Student: What is the target?

Tutor: It is a bacterial protein containing a DUF4440 domain, and the binder is a nanobody.

Student: These are the starting sequences, each numbered sequentially rather than by an antibody scheme.

Target: MVLPPELARVLTDYEAYWKAGDAAALARLFTDDGFVLPPGQPLVRGRAAIQKLYTGPGSPLSLRAFAYAMHGKVGYIIGGFSPERGTPDEGKFTLTLRKDKHGRWLIVSDMDNFNRRRP

Nanobody: QVQLQESGGGLVQAGGSLRLSCAASGRTNDDFRVAWFRQTPGKEREFVAAIFWSDGYTLYADSVKGRLTISRGNAKNTVSLQMNVLKPDDTAVYYCAASLGMSRSKYDYWGQGTQVTVSS

Here is the predicted structure of the unmutated complex.
Amino acid sequence: MVLPPELARVLTDYEAYWKAGDAAALARLFTDDGFVLPPGQPLVRGRAAIQKLYTGPGSPLSLRAFAYAMHGKVGYIIGGFSPERGTPDEGKFTLTLRKDKHGRWLIVSDMDNFNRRRP
Amino acid sequence: QVQLQESGGGLVQAGGSLRLSCAASGRTNDDFRVAWFRQTPGKEREFVAAIFWSDGYTLYADSVKGRLTISRGNAKNTVSLQMNVLKPDDTAVYYCAASLGMSRSKYDYWGQGTQVTVSS
Repeated sequence: MVLPPELARVLTDYEAYWKAGDAAALARLFTDDGFVLPPGQPLVRGRAAIQKLYTGPGSPLSLRAFAYAMHGKVGYIIGGFSPERGTPDEGKFTLTLRKDKHGRWLIVSDMDNFNRRRP
Repeated sequence: QVQLQESGGGLVQAGGSLRLSCAASGRTNDDFRVAWFRQTPGKEREFVAAIFWSDGYTLYADSVKGRLTISRGNAKNTVSLQMNVLKPDDTAVYYCAASLGMSRSKYDYWGQGTQVTVSS
């Protein structure tokens, strides 16, 4: 899957900031009132809370896109995540996106869960 | 807080085996997830293997698949990495890392590392 450059930057920047442990930069990828919807936990709303959620040491991360669409100033990406490119996906995610007044695509909501075998 | 301690590193001939162990102390939960990473000087940390504690689900890097096996240990909150048919390219500092249920590949707790050296 090849993303348009403006959407591809969202994933590329996310990977880079995640690896660097740069929680402030990660939070700035979201709209001011953005959401993280983590597995098994209450939602996290707003850049300040998202920055706090992501505070900690950096970790390896690779993101792959499976599908996307853009309609006006709204869009989405469906993808998978893993600890390293070429490794089977650890889980999958959806991003809902909005283009701001400066032409940047920002994350409105980021929902994910792990791929796990059931007993 | 979770604290992690690796053990079992050392010097081994190519083709040999080692078993690494990672012991976690402190408060854990049912979402406890452990991974092994390795690092050589001048390179980024490389993923090796991970295990989800609750269901035993495992994940391996392609470079180690079939040679290395991650498993839950017999003692509470321990994880083992069985390393077989070792190659000089496997020489690295091996780090244990853990998550208590956070999203994605986010590991908040890291051990100090154990050196594995594979001689030709």

Where is the site?

Tutor: It spans target helices bearing Trp18 and Tyr54, strands bearing Phe81, Glu90, Asp110, Asp112 and Phe114, and surrounding loops, including the tail around Arg116. All structures and binding effects here are computed, not measured. We compare each variant with the template, the best design so far.

Student: Does the Phe52→His + Gly101→Tyr variant show enhanced affinity over the starting design?

Tutor: Yes, predicted affinity is enhanced, so this becomes the template. In CDR2, Phe52 rests on target Phe114 and Arg116. Histidine keeps Phe114 and hydrogen-bonds to target Glu90, which loses its salt bridge with binder Arg33. In CDR3, tyrosine lies against target Gln41 and Leu53, where glycine only grazes Gln41. Either swap could account for the gain.

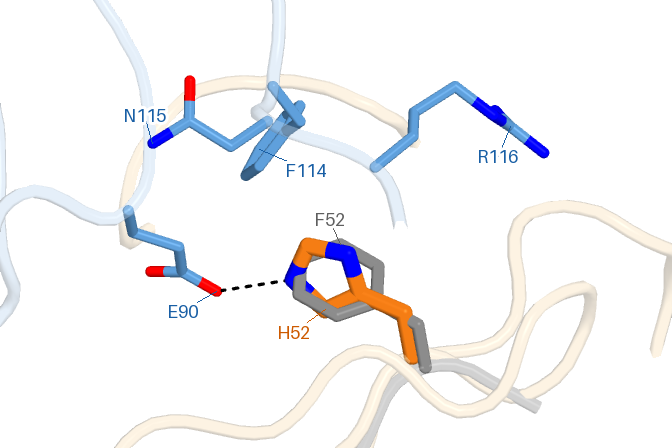
Phe52→His beside target Glu90, Phe114 and Arg116, with the old side chain gray, the new one orange and target residues blue. In every panel, a dashed line is a polar contact in that particular model; the text counts only contacts that most of the models share.

Student: Would Tyr57→Ser + Ser103→Ile likely compromise the binder's hold?

Tutor: Unlikely; the predicted hold stays about the same, and so does the template. In CDR2, serine gives up tyrosine's contacts with target Asp89 and Asn115, but stays against Arg116 and hydrogen-bonds to the Arg117 backbone. Ile103 in CDR3 reaches target Leu53. Losses and gains may cancel.

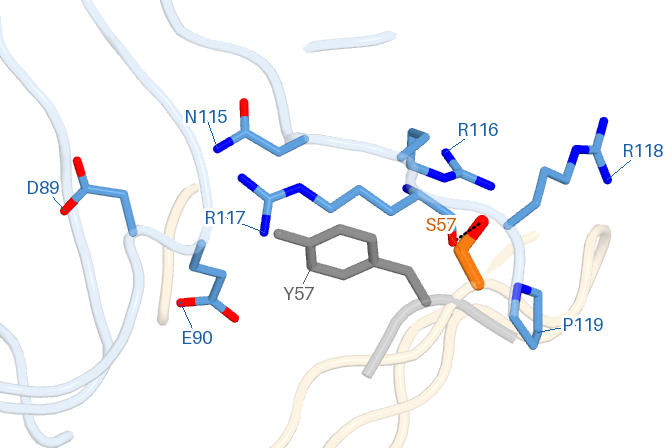
Tyr57→Ser near target Asp89, Asn115, Arg116 and Arg117.

Student: Should Arg33→Leu + Tyr101→Thr be considered a gain-of-binding variant?

Tutor: No, it loses a great deal of predicted binding. Leucine in CDR1 still touches target Phe114, but removes a positive charge near Glu90. Threonine trades tyrosine's packing against target Gln41 and Leu53 for a backbone hydrogen bond to Gln41. Binder His52 also leaves Glu90. We cannot divide the blame between the swaps.

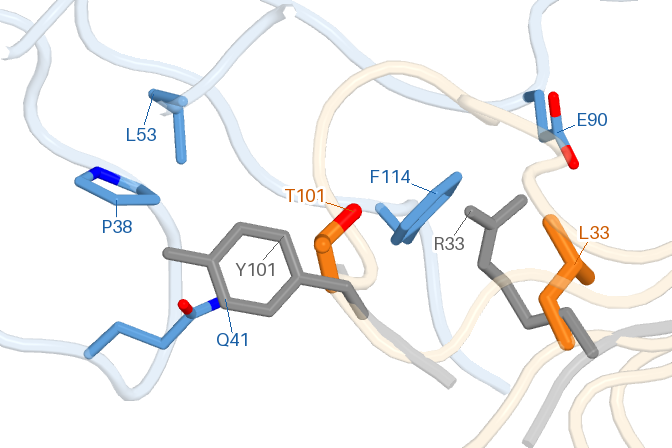
Arg33→Leu + Tyr101→Thr with target Gln41, Leu53, Glu90 and Phe114.

Student: Does Tyr57→Phe + Arg104→Ile enhance affinity over the template?

Tutor: No, modelled affinity is diminished. Arg104 in CDR3 lies among target Trp18, Leu61, Phe81 and Phe93 and forms salt bridges with Asp110 and Asp112. Short, uncharged isoleucine retains only Trp18. Phe57 keeps its packing but lacks the hydroxyl to bond with the target's Asp89 backbone. The arginine is plausibly the larger loss.

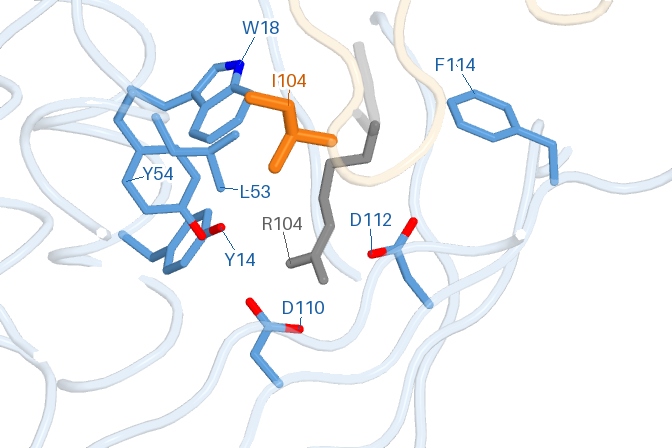
Arg104→Ile near target Trp18, Asp110 and Asp112.

Student: Would Asp108→His compromise the hold?

Tutor: Yes, the predictions suggest so. Both side chains at this CDR3 position only skim the target loop around Pro57, so direct contacts explain little. The effect may be indirect, since binder Tyr101, Arg104 and Ser105 also shed contacts.

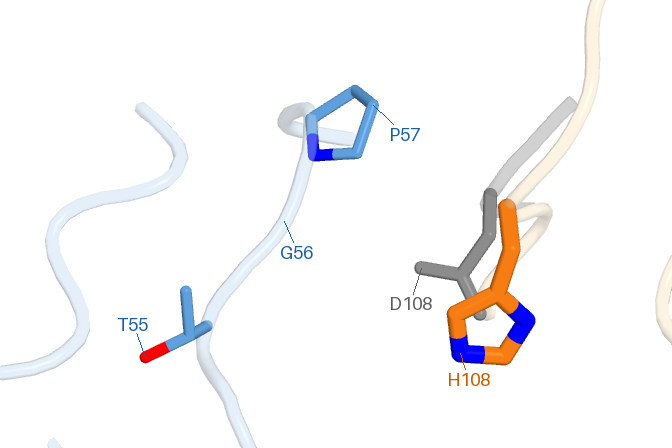
Asp108→His beside target Thr55, Gly56 and Pro57.

Student: Is Met102→Trp + Arg104→Asp a gain-of-binding variant?

Tutor: No, computed binding falls sharply. Tryptophan in CDR3 adds target Arg116 to methionine's contact with Phe114, but Asp104 abandons the arginine's pocket. A negative side chain probably suits a pocket holding target Asp110 and Asp112 poorly, although neither swap is isolated.

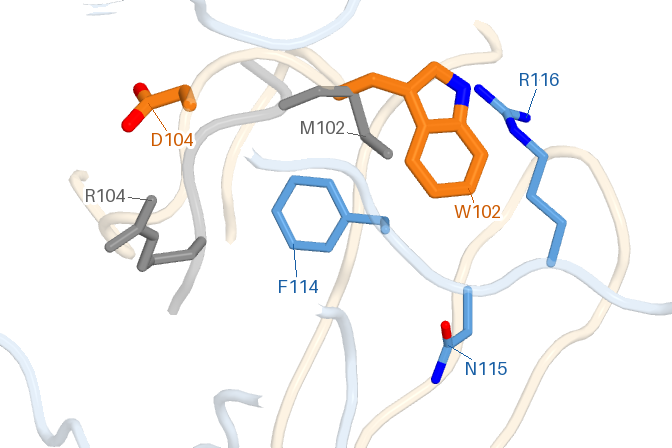
Met102→Trp + Arg104→Asp near target Phe114 and Arg116, with the old binder laid onto the new pose.

Student: Does Tyr57→Glu show enhanced affinity?

Tutor: No, predicted affinity is greatly diminished. Glutamate hardly meets target Asn115, Arg116 and Arg117, where tyrosine lies snugly, and binder His52 loses Glu90. Since serine is tolerated in the earlier pair, the missing ring may not be the whole cause; negative charge near target Asp89 and Glu90 may also hurt.

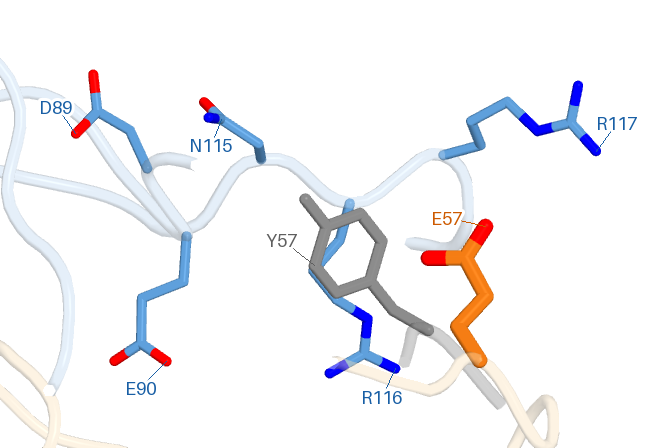
Tyr57→Glu among target Asp89, Glu90, Arg116 and Arg117.

Student: Would Ser105→Lys compromise the hold?

Tutor: Unlikely; the modelled hold tightens, making this the new template. Ser105 in CDR3 offers just a backbone hydrogen bond to target Trp18. Lysine lays its chain against Trp18, Phe81 and Phe114 and forms a salt bridge with Asp112. A greasy stem with a positive tip seems to suit this aromatic, acidic pocket. Binder Arg104 moves out to bond with the target's Leu53 and Thr55 backbone, and Arg33 regains Glu90.

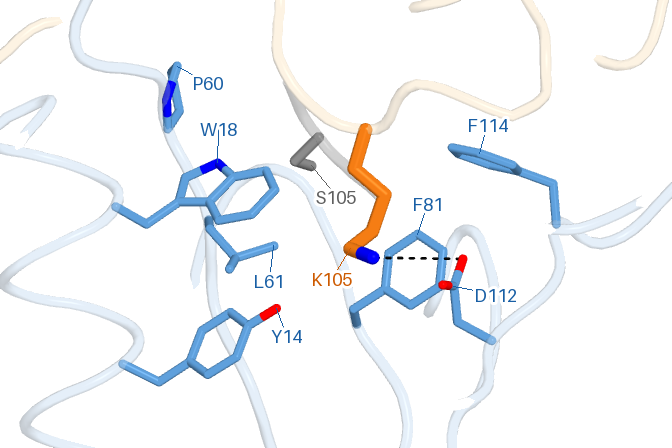
Ser105→Lys among target Trp18, Phe81, Asp112 and Phe114.

Student: Should Leu59→Lys + Arg104→Trp count as gaining binding?

Tutor: No, it is predicted to lose binding. In CDR2, lysine keeps leucine's packing with target Pro83 and Glu90 and hydrogen-bonds to the Pro88 backbone. Tryptophan exchanges arginine's hydrogen bonds for packing against target Pro38, Pro39, Leu53 and Tyr54. The binder shifts and its Arg33 loses the Glu90 salt bridge, which may offset the new contacts.

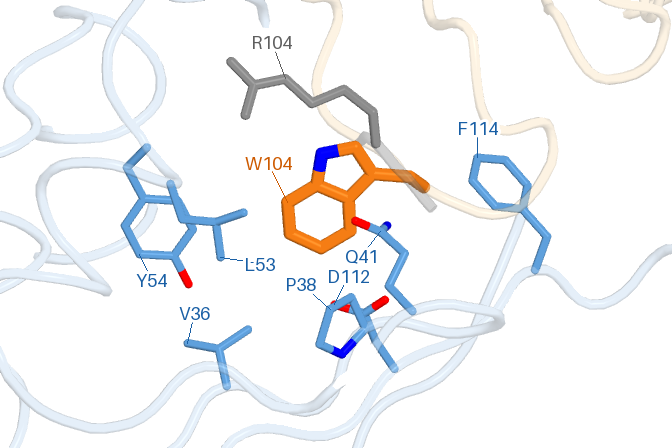
Arg104→Trp near target Pro38, Leu53 and Tyr54.

Student: Does Ser103→Ile + Arg104→Lys enhance affinity?

Tutor: No, expected affinity is diminished. Residue 103 moves from target Pro39 to Pro38 and Gln41. Lys104 keeps the charge but not arginine's hydrogen bonds, and binder Lys105 loses packing against target Asp112 and Phe114. Charge alone apparently cannot preserve the loop's fit in this pair.

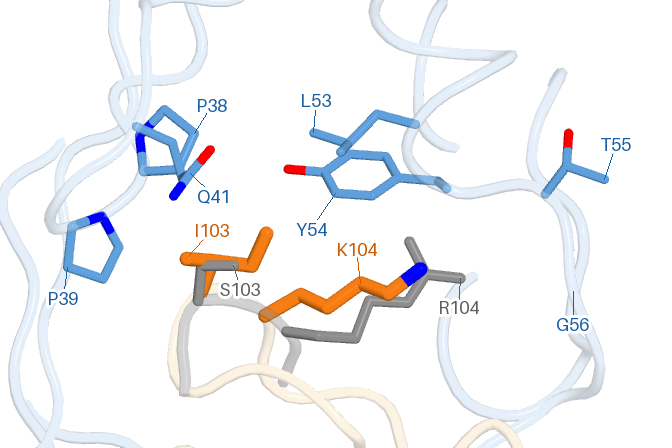
Ser103→Ile + Arg104→Lys near target Pro38, Gln41, Leu53 and Thr55.

Student: Would Ala50→Asn + Gly56→Thr compromise the hold?

Tutor: Yes, it likely does in the prediction. Both lie in CDR2, where only Gly56 brushes the target, at Arg117, and neither replacement makes a lasting contact. The binder shifts, and its Arg33 loses the salt bridge to target Glu90. Larger side chains may reshape the loop, but that is conjecture.

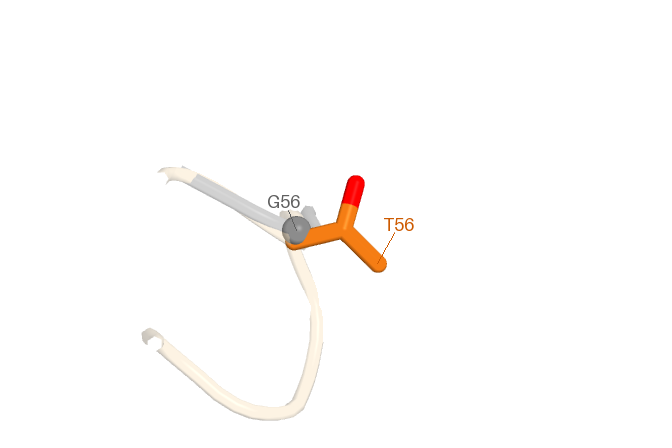
Gly56→Thr, with the old binder laid onto the new pose and no target residue close enough to draw.

Student: Is Met102→Ser a gain-of-binding variant?

Tutor: No, it loses modelled binding. Methionine now covers target Phe114 and Arg116, whereas serine scarcely reaches Phe114. Binder Asp55 and Tyr57 also lose contacts with the target's tail. In this pose, the longer hydrophobic chain seems to fill useful space.

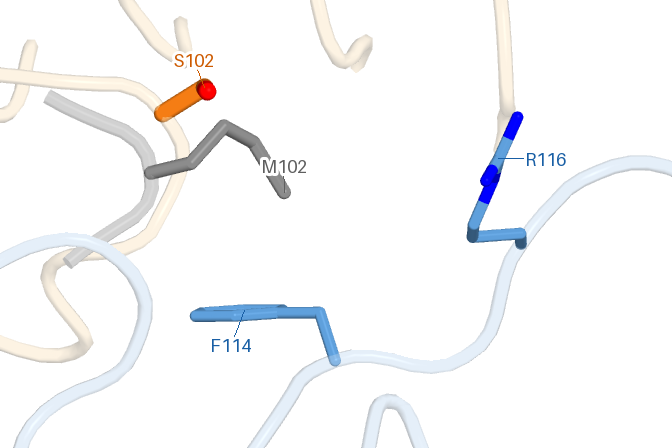
Met102→Ser beside target Phe114 and Arg116.

Student: Does Met102→Ser + Arg104→Pro show enhanced affinity?

Tutor: Yes, predicted affinity is enhanced, and this becomes the template. The pose changes: Pro104 forgoes arginine's hydrogen bonds and nestles against target Pro39, Phe81, Asp112, Asn113 and Phe114. Ser102 moves to target Gln41, while binder Phe32 in CDR1 settles on Phe114, Arg116 and Pro119. Because serine alone is unfavorable, the gain appears to need proline, perhaps for its backbone constraint. Whether proline needs serine is untested.

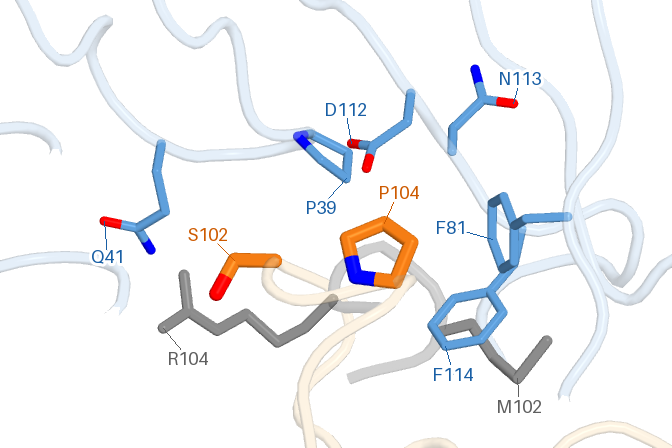
Met102→Ser + Arg104→Pro near target Pro39, Gln41, Phe81 and Phe114, with the old binder laid onto the new pose.

Student: Would Pro104→Leu compromise the hold?

Tutor: Yes, severely, by prediction. Leucine leaves proline's niche for target Trp18, Val36, Pro38, Leu53 and Tyr54. The binder shifts, and its Phe32 comes off Phe114 and the tail. This suggests proline's shape matters more than mere hydrophobicity.

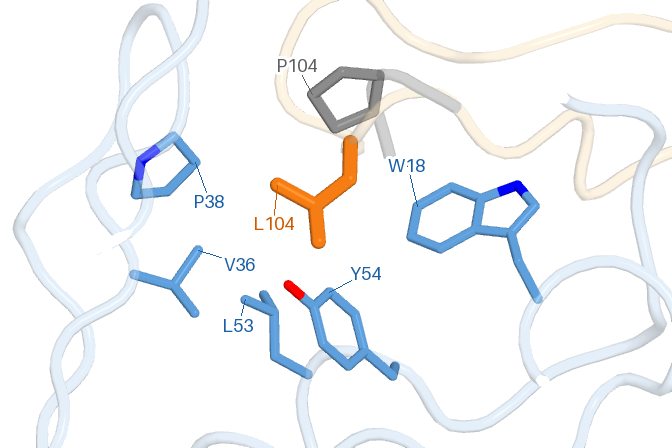
Pro104→Leu near target Trp18, Pro38, Leu53 and Tyr54, with the old binder laid onto the new pose.

Student: Should Arg33→His be considered a gain of binding?

Tutor: No, computed binding declines. Arginine touches target Phe114 and forms a salt bridge with Glu90. Histidine, shorter and mostly neutral, keeps only Phe114, and neighboring binder Phe32 loses its packing. Reach and charge both seem useful here.

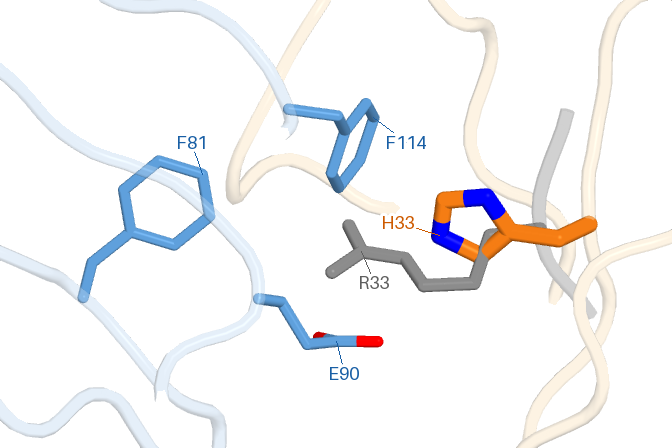
Arg33→His near target Glu90 and Phe114.

Student: Does Lys106→Trp enhance affinity?

Tutor: No, predicted affinity is much diminished. This CDR3 lysine lies along target Trp18 and Tyr54 and hydrogen-bonds to the Thr55 backbone. Tryptophan keeps Trp18 but turns toward Phe81, Pro83, Glu90 and Phe114. The pose shifts and binder Phe32 is dislodged, so the bulky ring probably gains its contacts at the expense of the overall fit.

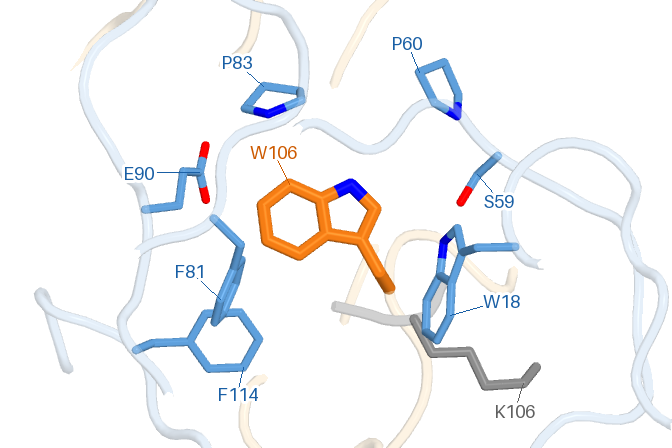
Lys106→Trp among target Trp18, Phe81, Pro83 and Phe114.

Student: Would Asp30→Gly compromise the hold?

Tutor: Unlikely; the modelled hold is essentially unchanged, and we keep the template. This CDR1 aspartate only grazes target Arg118, so there seems little for glycine to lose.

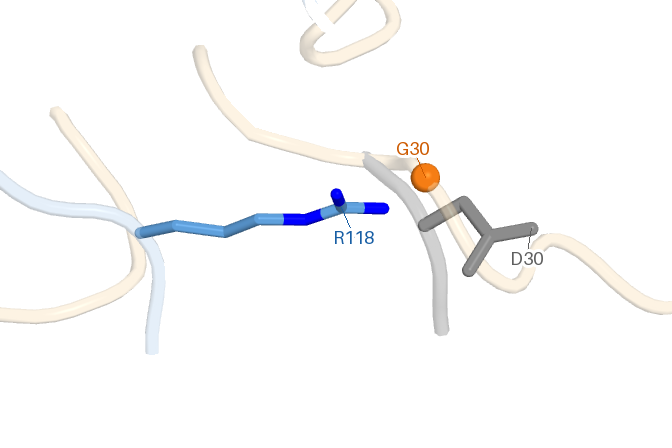
Asp30→Gly near target Arg118.

Student: Is Tyr57→Ser + Tyr107→Ala a gain-of-binding variant?

Tutor: No, it loses predicted binding. Tyr57 rests on target Arg116, and Tyr107 in CDR3 lightly touches Ser59 and Glu90. Neither replacement keeps a steady contact, and binder Phe32 loses its packing. Serine at 57 may be less suited to this pose, or Tyr107 may support the loop.

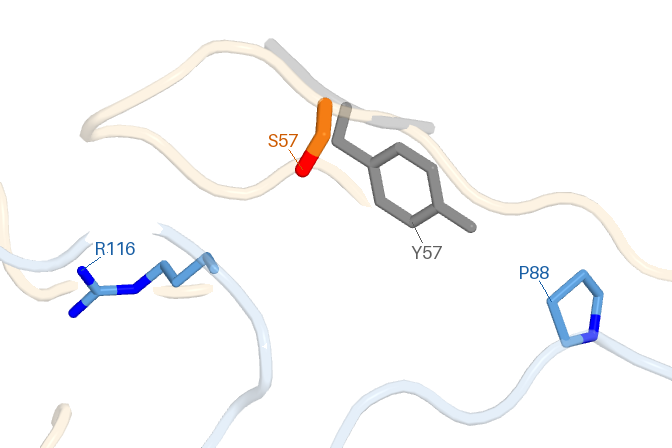
Tyr57→Ser near target Pro88 and Arg116.

Student: Does Lys105→Gly show enhanced affinity?

Tutor: No, expected affinity is diminished. Lysine here lies against target Tyr14, Trp18, Leu61 and Phe81, with salt bridges to Asp110 and Asp112. Glycine only skims the pocket, and binder Phe32 again loses its contacts. That supports the idea that the pocket favors a long, positive side chain.

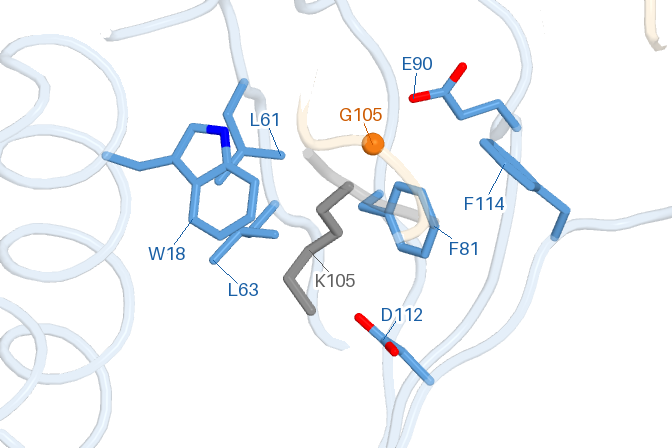
Lys105→Gly near target Trp18, Leu61, Phe81 and Asp112.

Student: Which design is best overall?

Tutor: It is the template carrying Phe52→His + Gly101→Tyr + Met102→Ser + Arg104→Pro + Ser105→Lys. It is predicted to bind far better than the start, with a confidently modelled interface.

Final sequence: QVQLQESGGGLVQAGGSLRLSCAASGRTNDDFRVAWFRQTPGKEREFVAAIHWSDGYTLYADSVKGRLTISRGNAKNTVSLQMNVLKPDDTAVYYCAASLYSSPKKYDYWGQGTQVTVSS

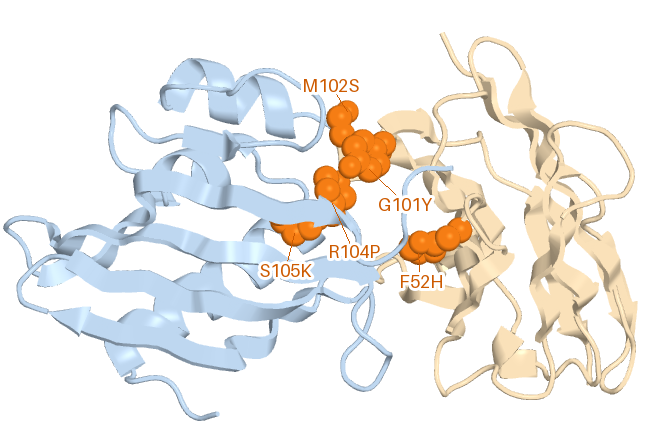
The final complex, with the target pale blue, the binder pale orange and side chains that differ from the start as orange spheres.

Student: What does this target want from a binder?

Tutor: The predictions favor a long, positive side chain in the target pocket formed by Trp18, Phe81, Asp110 and Asp112, supplied by binder Lys105. Beside it, they favor compact, rigid Pro104, tested with Ser102, and slender Lys106 along target Trp18 and Tyr54. Target Glu90 is matched by positive Arg33 and hydrogen-bonding His52. Aromatic Phe32, Tyr57 and Tyr101 lie against the target's tail, though their separate contributions are uncertain.

The predictions disfavor acid at binder position 57 and probably at 104, leucine in place of Pro104, tryptophan at 106, and losing the positive side chains at 33 or 105. Even positions with little contact, such as 108, can be sensitive, and added contacts seem to help only when the rest of the interface still fits.